The target was a SLAP domain-containing protein from Cytobacillus.

Target sequence: MHSLVFQEKWASTLSEKDRKEIEGIYSQSVPHLQKGMIGFTSIWQAKNHREDLLISVLIQNTTKEAFVLEHTVVSYLAEDGTQLAQHIFTTNQIHVEPNTSMPWTFIFPGAGDVLERGAGRLVLVD

Starting nanobody, numbered sequentially along the chain: QLQLQESGPGLVKPSETLSLTCTVSGGSITDSSFQLGWIRQPPGKGLEWIGHISYRGSTKYNPSLENRVTISVDTSKNQFSLKLSSVTAADTAVYYCARFRGIPFDDDVFDVRGQGTLVTVSS

This is the structural model for those sequences.
Amino acid sequence: MHSLVFQEKWASTLSEKDRKEIEGIYSQSVPHLQKGMIGFTSIWQAKNHREDLLISVLIQNTTKEAFVLEHTVVSYLAEDGTQLAQHIFTTNQIHVEPNTSMPWTFIFPGAGDVLERGAGRLVLVD
Amino acid sequence: QLQLQESGPGLVKPSETLSLTCTVSGGSITDSSFQLGWIRQPPGKGLEWIGHISYRGSTKYNPSLENRVTISVDTSKNQFSLKLSSVTAADTAVYYCARFRGIPFDDDVFDVRGQGTLVTVSS
């Protein structure tokens, strides 16, 4: 059984509209999840006044092990596969259990101008 | 989709009030997921956040500007505004209106910005 889990900070911060939007994205994604992998399903993209690119996704773990961010390389790709940004992530704030989806925001320092290029997708690198 | 357009005078005299309006099209400003606000970029400098307002009227301002800034919303016109009082040459900048979204574990961020309008403070 696959489930959607919100960390406390997400649960306490999201408006009801945003929660329902994320729940909808999750429900539509579940029939198409591939087993045995970590996937990212897009939610939002934005930038901040420091010119960072912020990419919000559902982290979807269909593996048998918890997913954590420890020296984890993530790329943001254009629709044609061009790499628009890449960063190495380490944090103790993410722990996604097996068969669990969890929203998270990846911050790419200084890559805010990429937002003008339209929607992209996150991928794990190796 | 949602578009933001700044309007207002491009020239303001020192000590007077800078006044700008942002008109929103392609969407409503009464969305509880967002705040509406302003950023600026002085010549040769980085972006500076000014502040934002929720459609219900709750404001948050940059502490360095808060004694001179008022942001207002007019939901009947789908507009919001900036007033910055007692301007000096240091307030010369490109002013952008923007739609801000709260994202957990980060500062306020924006996903839509206007094209910007230059406001010059000069006699």
């Amino acid at each position: 059984m696959h489930s959607l889990v919100f960390q406390e900070k997400w649960a306490s911060t999201l408006s009801e509209k945003d929660r329902k939007e994320i729940e909808g994205i999750y429900s539509q994604s579940v029939p198409h999840l591939q087993k045995g992998m970590i996937g990212f399903t897009s939610i939002w993209q934005a930038k901040n006044h420091r010119e960072d690119l912020l990419i919000s996704v559902l982290i979807q773990n269909t593996t048998k092990e918890a997913f954590v961010l420890e020296h984890t390389v993530v790329s943001y790709l254009a629709e044609d596969g061009t790499q628009l940004a890449q960063h190495i992530f380490t944090t103790n704030q993410i722990h996604v259990e097996p068969n669990t989806s969890m929203p998270w925001t990846f911050i790419f320092p200084g890559a805010g101008d990429v937002l003008e290029r339209g929607a992209g997708r996150l991928v794990l690198v190796d | 989709q949602l578009q933001l357009q700044e309007s207002g005078p491009g020239l303001v005299k020192p000590s007077e009030t800078l006044s700008l309006t942002c008109t929103v099209s392609g969407g409503s400003i009464t969305d509880s997921s967002f705040q509406l606000g302003w950023i600026r970029q002085p010549p040769g400098k980085g972006l500076e956040w000014i502040g934002h307002i929720s459609y219900r009227g709750s404001t948050k301002y940059n502490p360095s500007l808060e004694n001179r800034v008022t942001i207002s919303v007019d939901t009947s016109k789908n507009q919001f505004s900036l007033k910055l009082s007692s301007v000096t040459a240091a307030d010369t900048a490109v002013y952008y209106c923007a739609r801000f979204r709260g994202i957990p574990f980060d500062d306020d961020v924006f996903d839509v910005r206007g094209q910007g309008t230059l406001v010059t403070v000069s006699s």

All structures and binding effects here were computed, so experiments might tell a different story.

The first variant made the swap V109->A in the binder's CDR3 loop, where valine had rested against the target's A46 and L54. Predicted binding grew stronger, and this became the current lead. Alanine only grazed those residues, while the binder's R113 no longer sat near the like charge of target K47. The smaller side chain may have let the loop settle more comfortably, though the contacts offered no firm explanation.

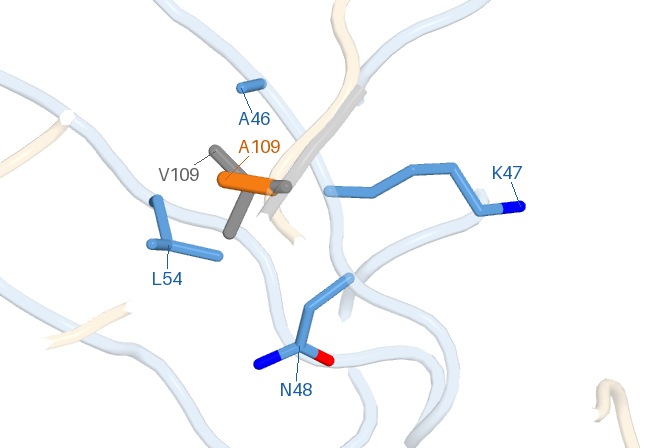
V109->A beside target A46, K47, N48 and L54, with the old side chain in gray, the new one in orange and target residues in blue. These views use one predicted model apiece and draw its polar contacts as dashes; the text follows the consensus of the predictions, so the two can differ.

Next came F105->D, replacing a CDR3 phenylalanine that lay against target K9 and W104. The result was stronger predicted binding, and the swap was kept. Aspartate formed a salt bridge with K9, and the binder's I103 gained contact with target W44. Pairing with the lysine's charge apparently suited this spot better than covering it with an aromatic ring.

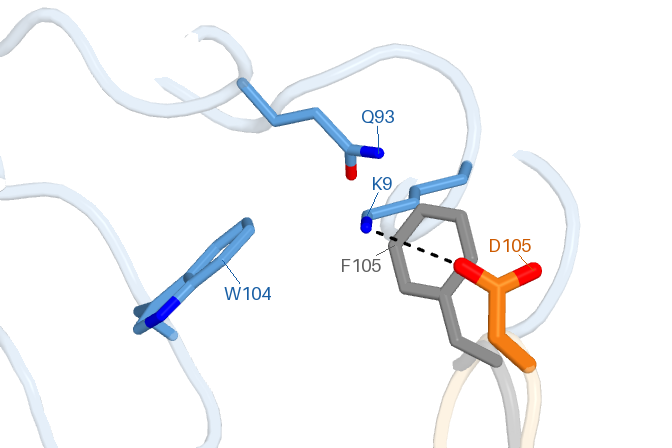
F105->D with target K9, Q93 and W104.

S33->D in CDR1 was combined with R101->L in CDR3. The serine had touched target K17, while the arginine formed a salt bridge with target D18 and leaned on W44. This variant was predicted to bind more weakly than the current lead. Leucine still reached W44 but could not pair with D18. The new aspartate kept the K17 contact and hydrogen-bonded to target S15, yet also put a negative charge near D18. Either the lost bridge or that repulsion could have been responsible.

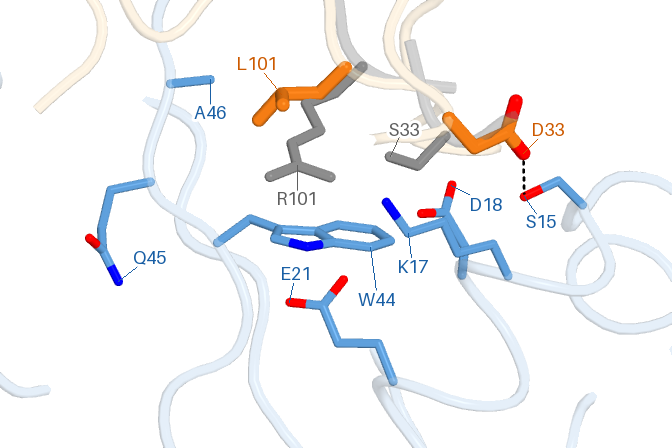
S33->D and R101->L near target S15, K17, D18 and W44.

Another variant paired P104->A with D108->N, both in CDR3. Proline had nestled against K9, W10 and T13 on a target helix, and aspartate had hydrogen-bonded to the backbone and side chain of target H49. Predicted binding was far weaker. Alanine merely brushed K9, asparagine lost the H49 bonds, and binder I103 left target W44. Loosening two separate footholds probably explained the drop, though their shares could not be separated.

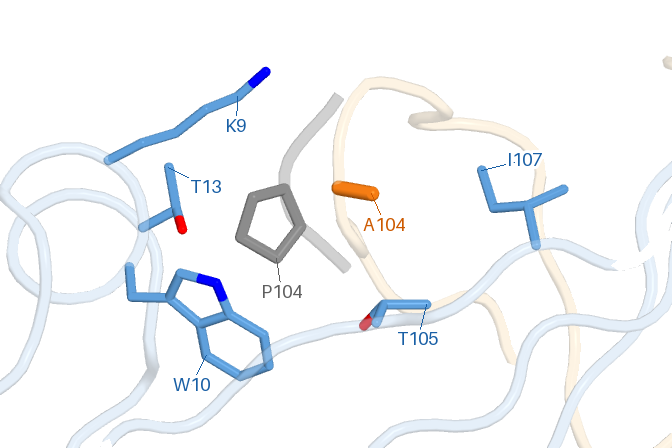
P104->A beside target K9, W10 and T13.

P104->L and D105->L put leucines in place of that same proline and the aspartate paired with target K9. Binding came out much weaker in the prediction. L104 only skimmed target T105, and L105 found no lasting partner. Nearby contacts shifted too, with binder I103 moving from target L54 and T105 to T13 and L14. Added hydrophobic surface seemed a poor substitute for the proline's fit and the salt bridge.

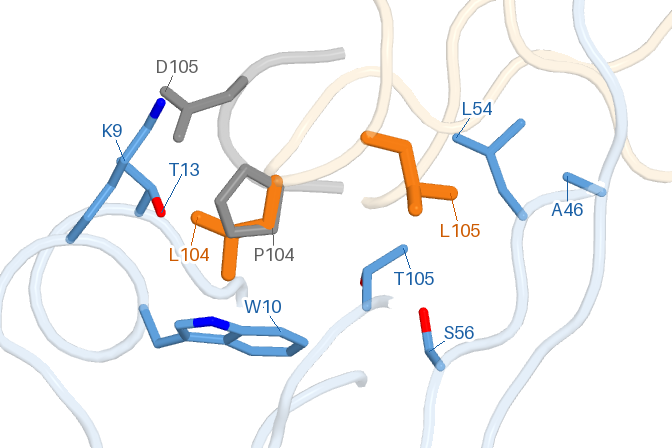
P104->L and D105->L with target K9, W10, T13, L54 and T105.

I29->V changed a CDR1 residue with no stable target contact. It came with D106->V in CDR3, where aspartate had hydrogen-bonded to target N48, formed a salt bridge with R50 and touched L54. Together they strengthened predicted binding, and both entered the current lead. V29 also made no stable contact, while V106 kept only L54. A nonpolar side chain may have suited that leucine better, since burying a charge carries a cost, but the swap at 29 could also have contributed.

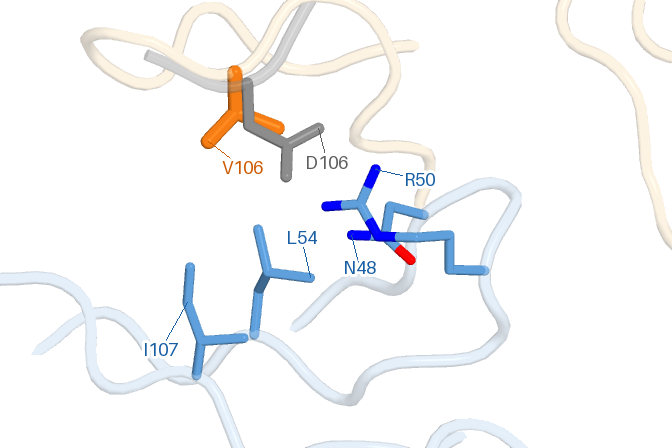
D106->V among target N48, R50, L54 and I107.

S33->Y and R101->K replaced the serine beside target K17 and the arginine that engaged target D18 and W44. The pair weakened predicted binding sharply. Tyrosine made only glancing contact with target K17, D18 and E21, and lysine stayed on W44 without bridging to D18. Positive charge alone may not have reproduced arginine's reach and geometry, although the bulky tyrosine was also a suspect.

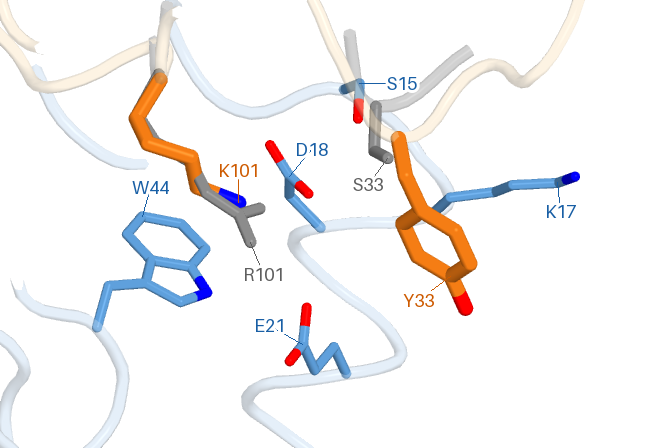
R101->K and S33->Y near target K17, D18, E21 and W44.

Tyrosines were then tried through R101->Y and P104->Y, removing the arginine at target D18 and W44 and the proline at target K9, W10 and T13. Predicted binding ended up far weaker than for the current lead. The binder could not be placed reliably, so there were no new contacts to interpret. Plausibly the loop could not fit two large rings where it had sat so closely.

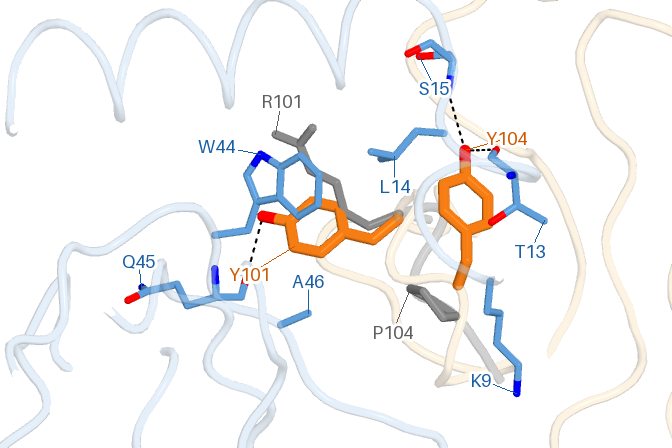
P104->Y and R101->Y with target K9, T13, L14 and W44.

S32->Y altered a CDR1 serine that lightly brushed target S15 and K17, and D111->W a CDR3 aspartate resting on target A46. The prediction was for weaker binding. Tyrosine had no consistent contact, and tryptophan simply stayed on A46. The extra bulk apparently bought no new interactions.

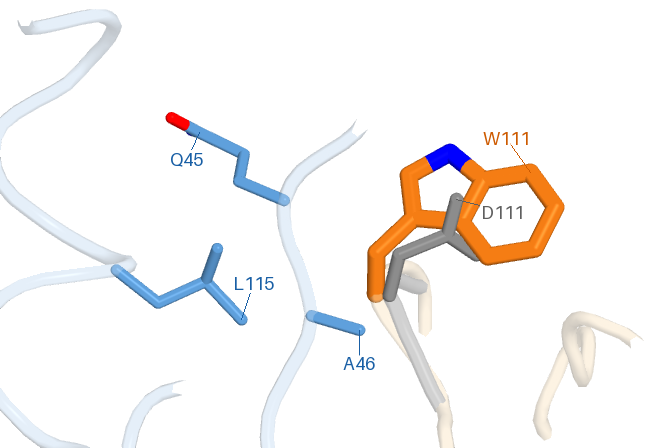
D111->W beside target Q45, A46 and L115.

L36->W in CDR1 arrived with G102->Q in CDR3. The leucine had no regular contact with the target, and the glycine only just reached target T13, L14 and W44. Predicted binding became stronger, so both swaps were carried forward. Glutamine settled against T13, and binder S33 traded its contact with target K17 for a hydrogen bond to D18. Glutamine may have filled a gap beside the helix, while W36, still without a target partner, could have helped by shaping the loops.

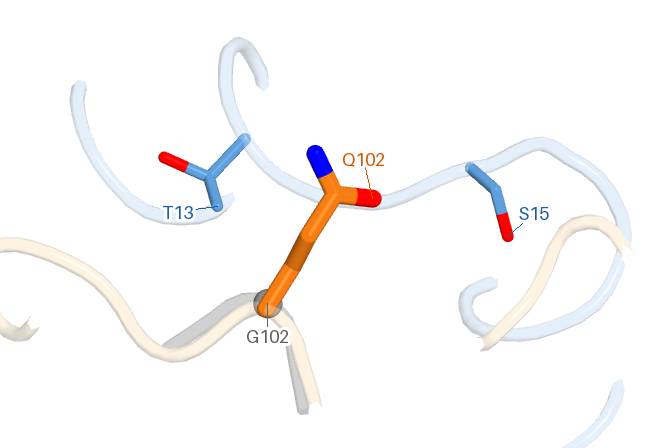
G102->Q next to target T13 and S15.

F110->R was tested alone. This CDR3 phenylalanine had lain against target K47 and N48, with a backbone-to-backbone hydrogen bond to K47. With arginine, predicted binding was weaker. The backbone bond survived, and arginine even added a hydrogen bond to the N48 backbone and a salt bridge with target E51. However, it also brought positive charge close to K47. That repulsion and the loss of the ring's packing likely outweighed the additions.

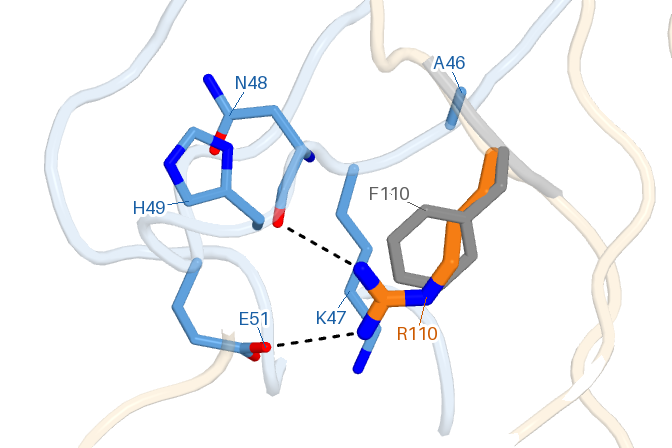
F110->R among target K47, N48, H49 and E51.

Q35->Y changed a CDR1 glutamine that had no persistent contact with the target. Predicted binding was essentially unchanged, and the current lead stayed. Tyrosine made no such contact either, which probably explained the indifference.

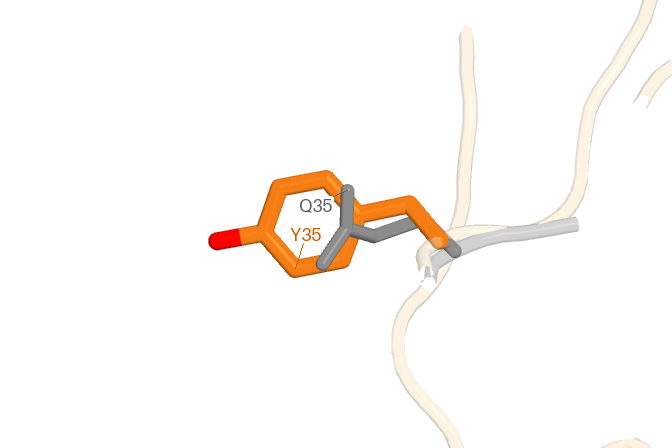
Q35->Y, with no target residue near enough to be drawn.

V106->K and D111->F replaced the CDR3 residues that sat on target L54 and A46, respectively. Much weaker predicted binding followed. Lysine moved to target T105 and I107, and phenylalanine to target Q45. Elsewhere, binder P104 lost touch with target K9, binder D105 lost its salt bridge to it, and binder D108 lost its bond to the target H49 backbone. One or both swaps seemed to have unsettled much of the loop.

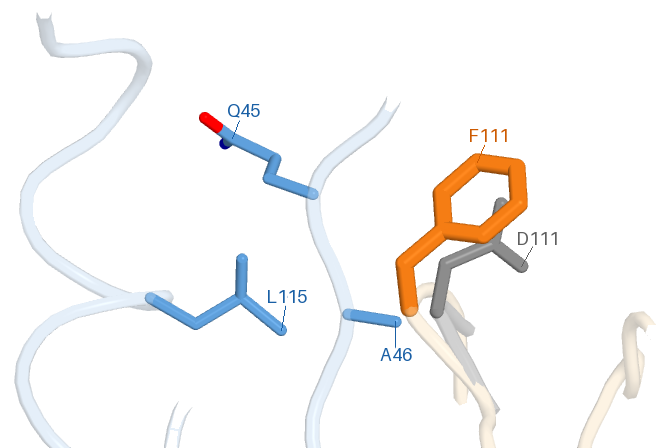
D111->F beside target Q45, A46 and L115.

P104->K changed only the proline seated against target K9, W10 and T13. On its own, this weakened predicted binding. Lysine retained just W10, although binder I103 picked up target L54. Proline's compact ring and constrained backbone probably fitted this helix especially well, consistent with the earlier variants carrying alanine, leucine or tyrosine here.

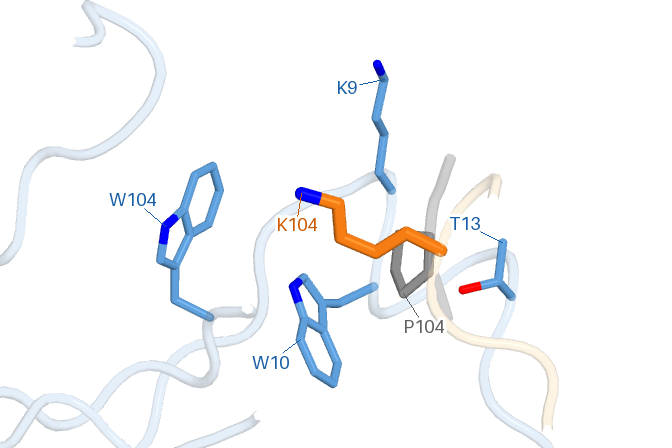
P104->K with target K9, W10, T13 and W104.

S33->I and D108->A replaced the serine now hydrogen-bonded to target D18 and the aspartate that touched target N48 and bonded to H49. Relative to the current lead, binding was predicted to be weaker. Isoleucine lay against target K17 instead, alanine scarcely reached its neighbors, and binder P104 slid from target K9 and T13 toward L14. Neither new side chain could form hydrogen bonds, a likely reason for the loss.

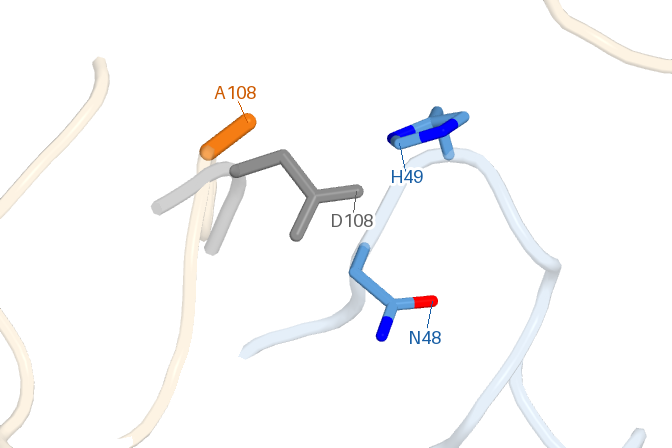
D108->A beside target N48 and H49.

S33->N was paired with F110->E, changing the serine bonded to target D18 and the ring lying on target K47 and N48. The combination gave weaker predicted binding. Asparagine touched target K17 and D18 without the hydrogen bond. Glutamate kept the K47 contacts but lost N48, while the binder's framework residues L47 and R113 gained contacts with target E51. With either charge at 110 appearing in a weaker variant, the ring's packing looked useful, though the swap at 33 clouded this comparison.

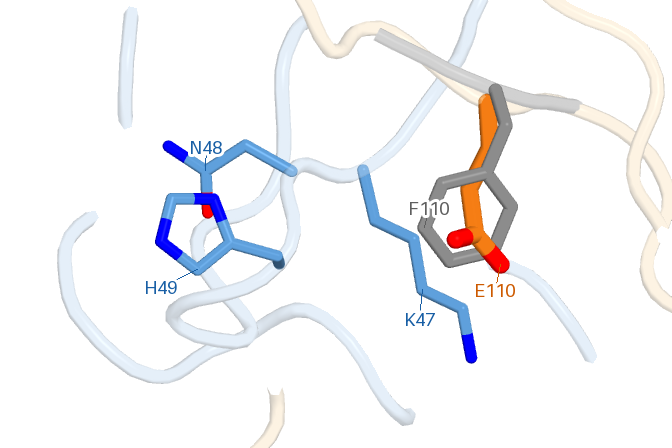
F110->E near target K47, N48 and H49.

D31->Y replaced a CDR1 aspartate salt-bridged to target K17, alongside Q102->F at the glutamine resting on target T13. Predicted binding weakened. Tyrosine touched K17 without pairing with its charge, and phenylalanine reached target T13 and L14, while binder P104 lost target K9 and T13. The missing salt bridge, or crowding of the proline by the new ring, may have been the cause.

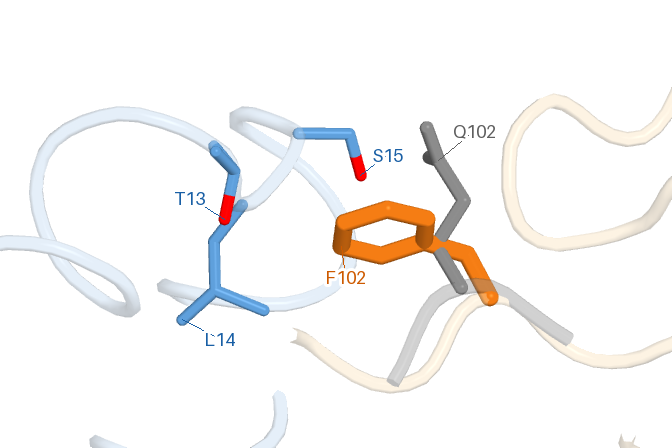
Q102->F beside target T13, L14 and S15.

The best design overall carried I29->V, L36->W, G102->Q, F105->D, D106->V and V109->A. Its predicted binding was far stronger than the starting nanobody's, and its interface was modelled with confidence.

Final sequence: QLQLQESGPGLVKPSETLSLTCTVSGGSVTDSSFQWGWIRQPPGKGLEWIGHISYRGSTKYNPSLENRVTISVDTSKNQFSLKLSSVTAADTAVYYCARFRQIPDVDDAFDVRGQGTLVTVSS

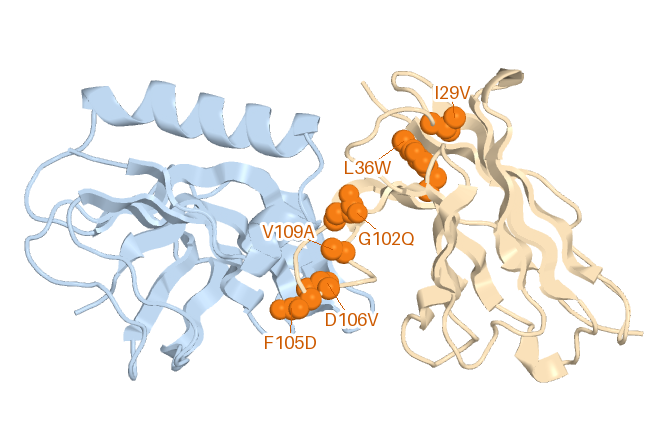
The final complex, with the target in pale blue, the binder in pale orange and side chains that differ from the start as orange spheres.

The predictions favored a binder whose CDR3 carried most of the interface. The clearest evidence came from single swaps, which supported proline at 104 against the target's K9, W10 and T13, aspartate at 105 to pair with K9, a small alanine at 109, and phenylalanine at 110 against target K47 and N48.

Paired swaps gave more tentative support to arginine at 101 for target D18 and W44, glutamine at 102 for T13, valine at 106 for L54, and aspartate at 108 for H49. In CDR1, they pointed to aspartate at 31 opposite target K17 and a small hydrogen-bonding serine at 33 beside D18.

The predictions disfavored replacing the binder's P104 or putting a charge at 110. Variants with large rings at 111, lysine at 106 or an acid next to target D18 also fared worse. Close fit and well-placed charges appeared to matter more to this target than added bulk or extra polar bonds.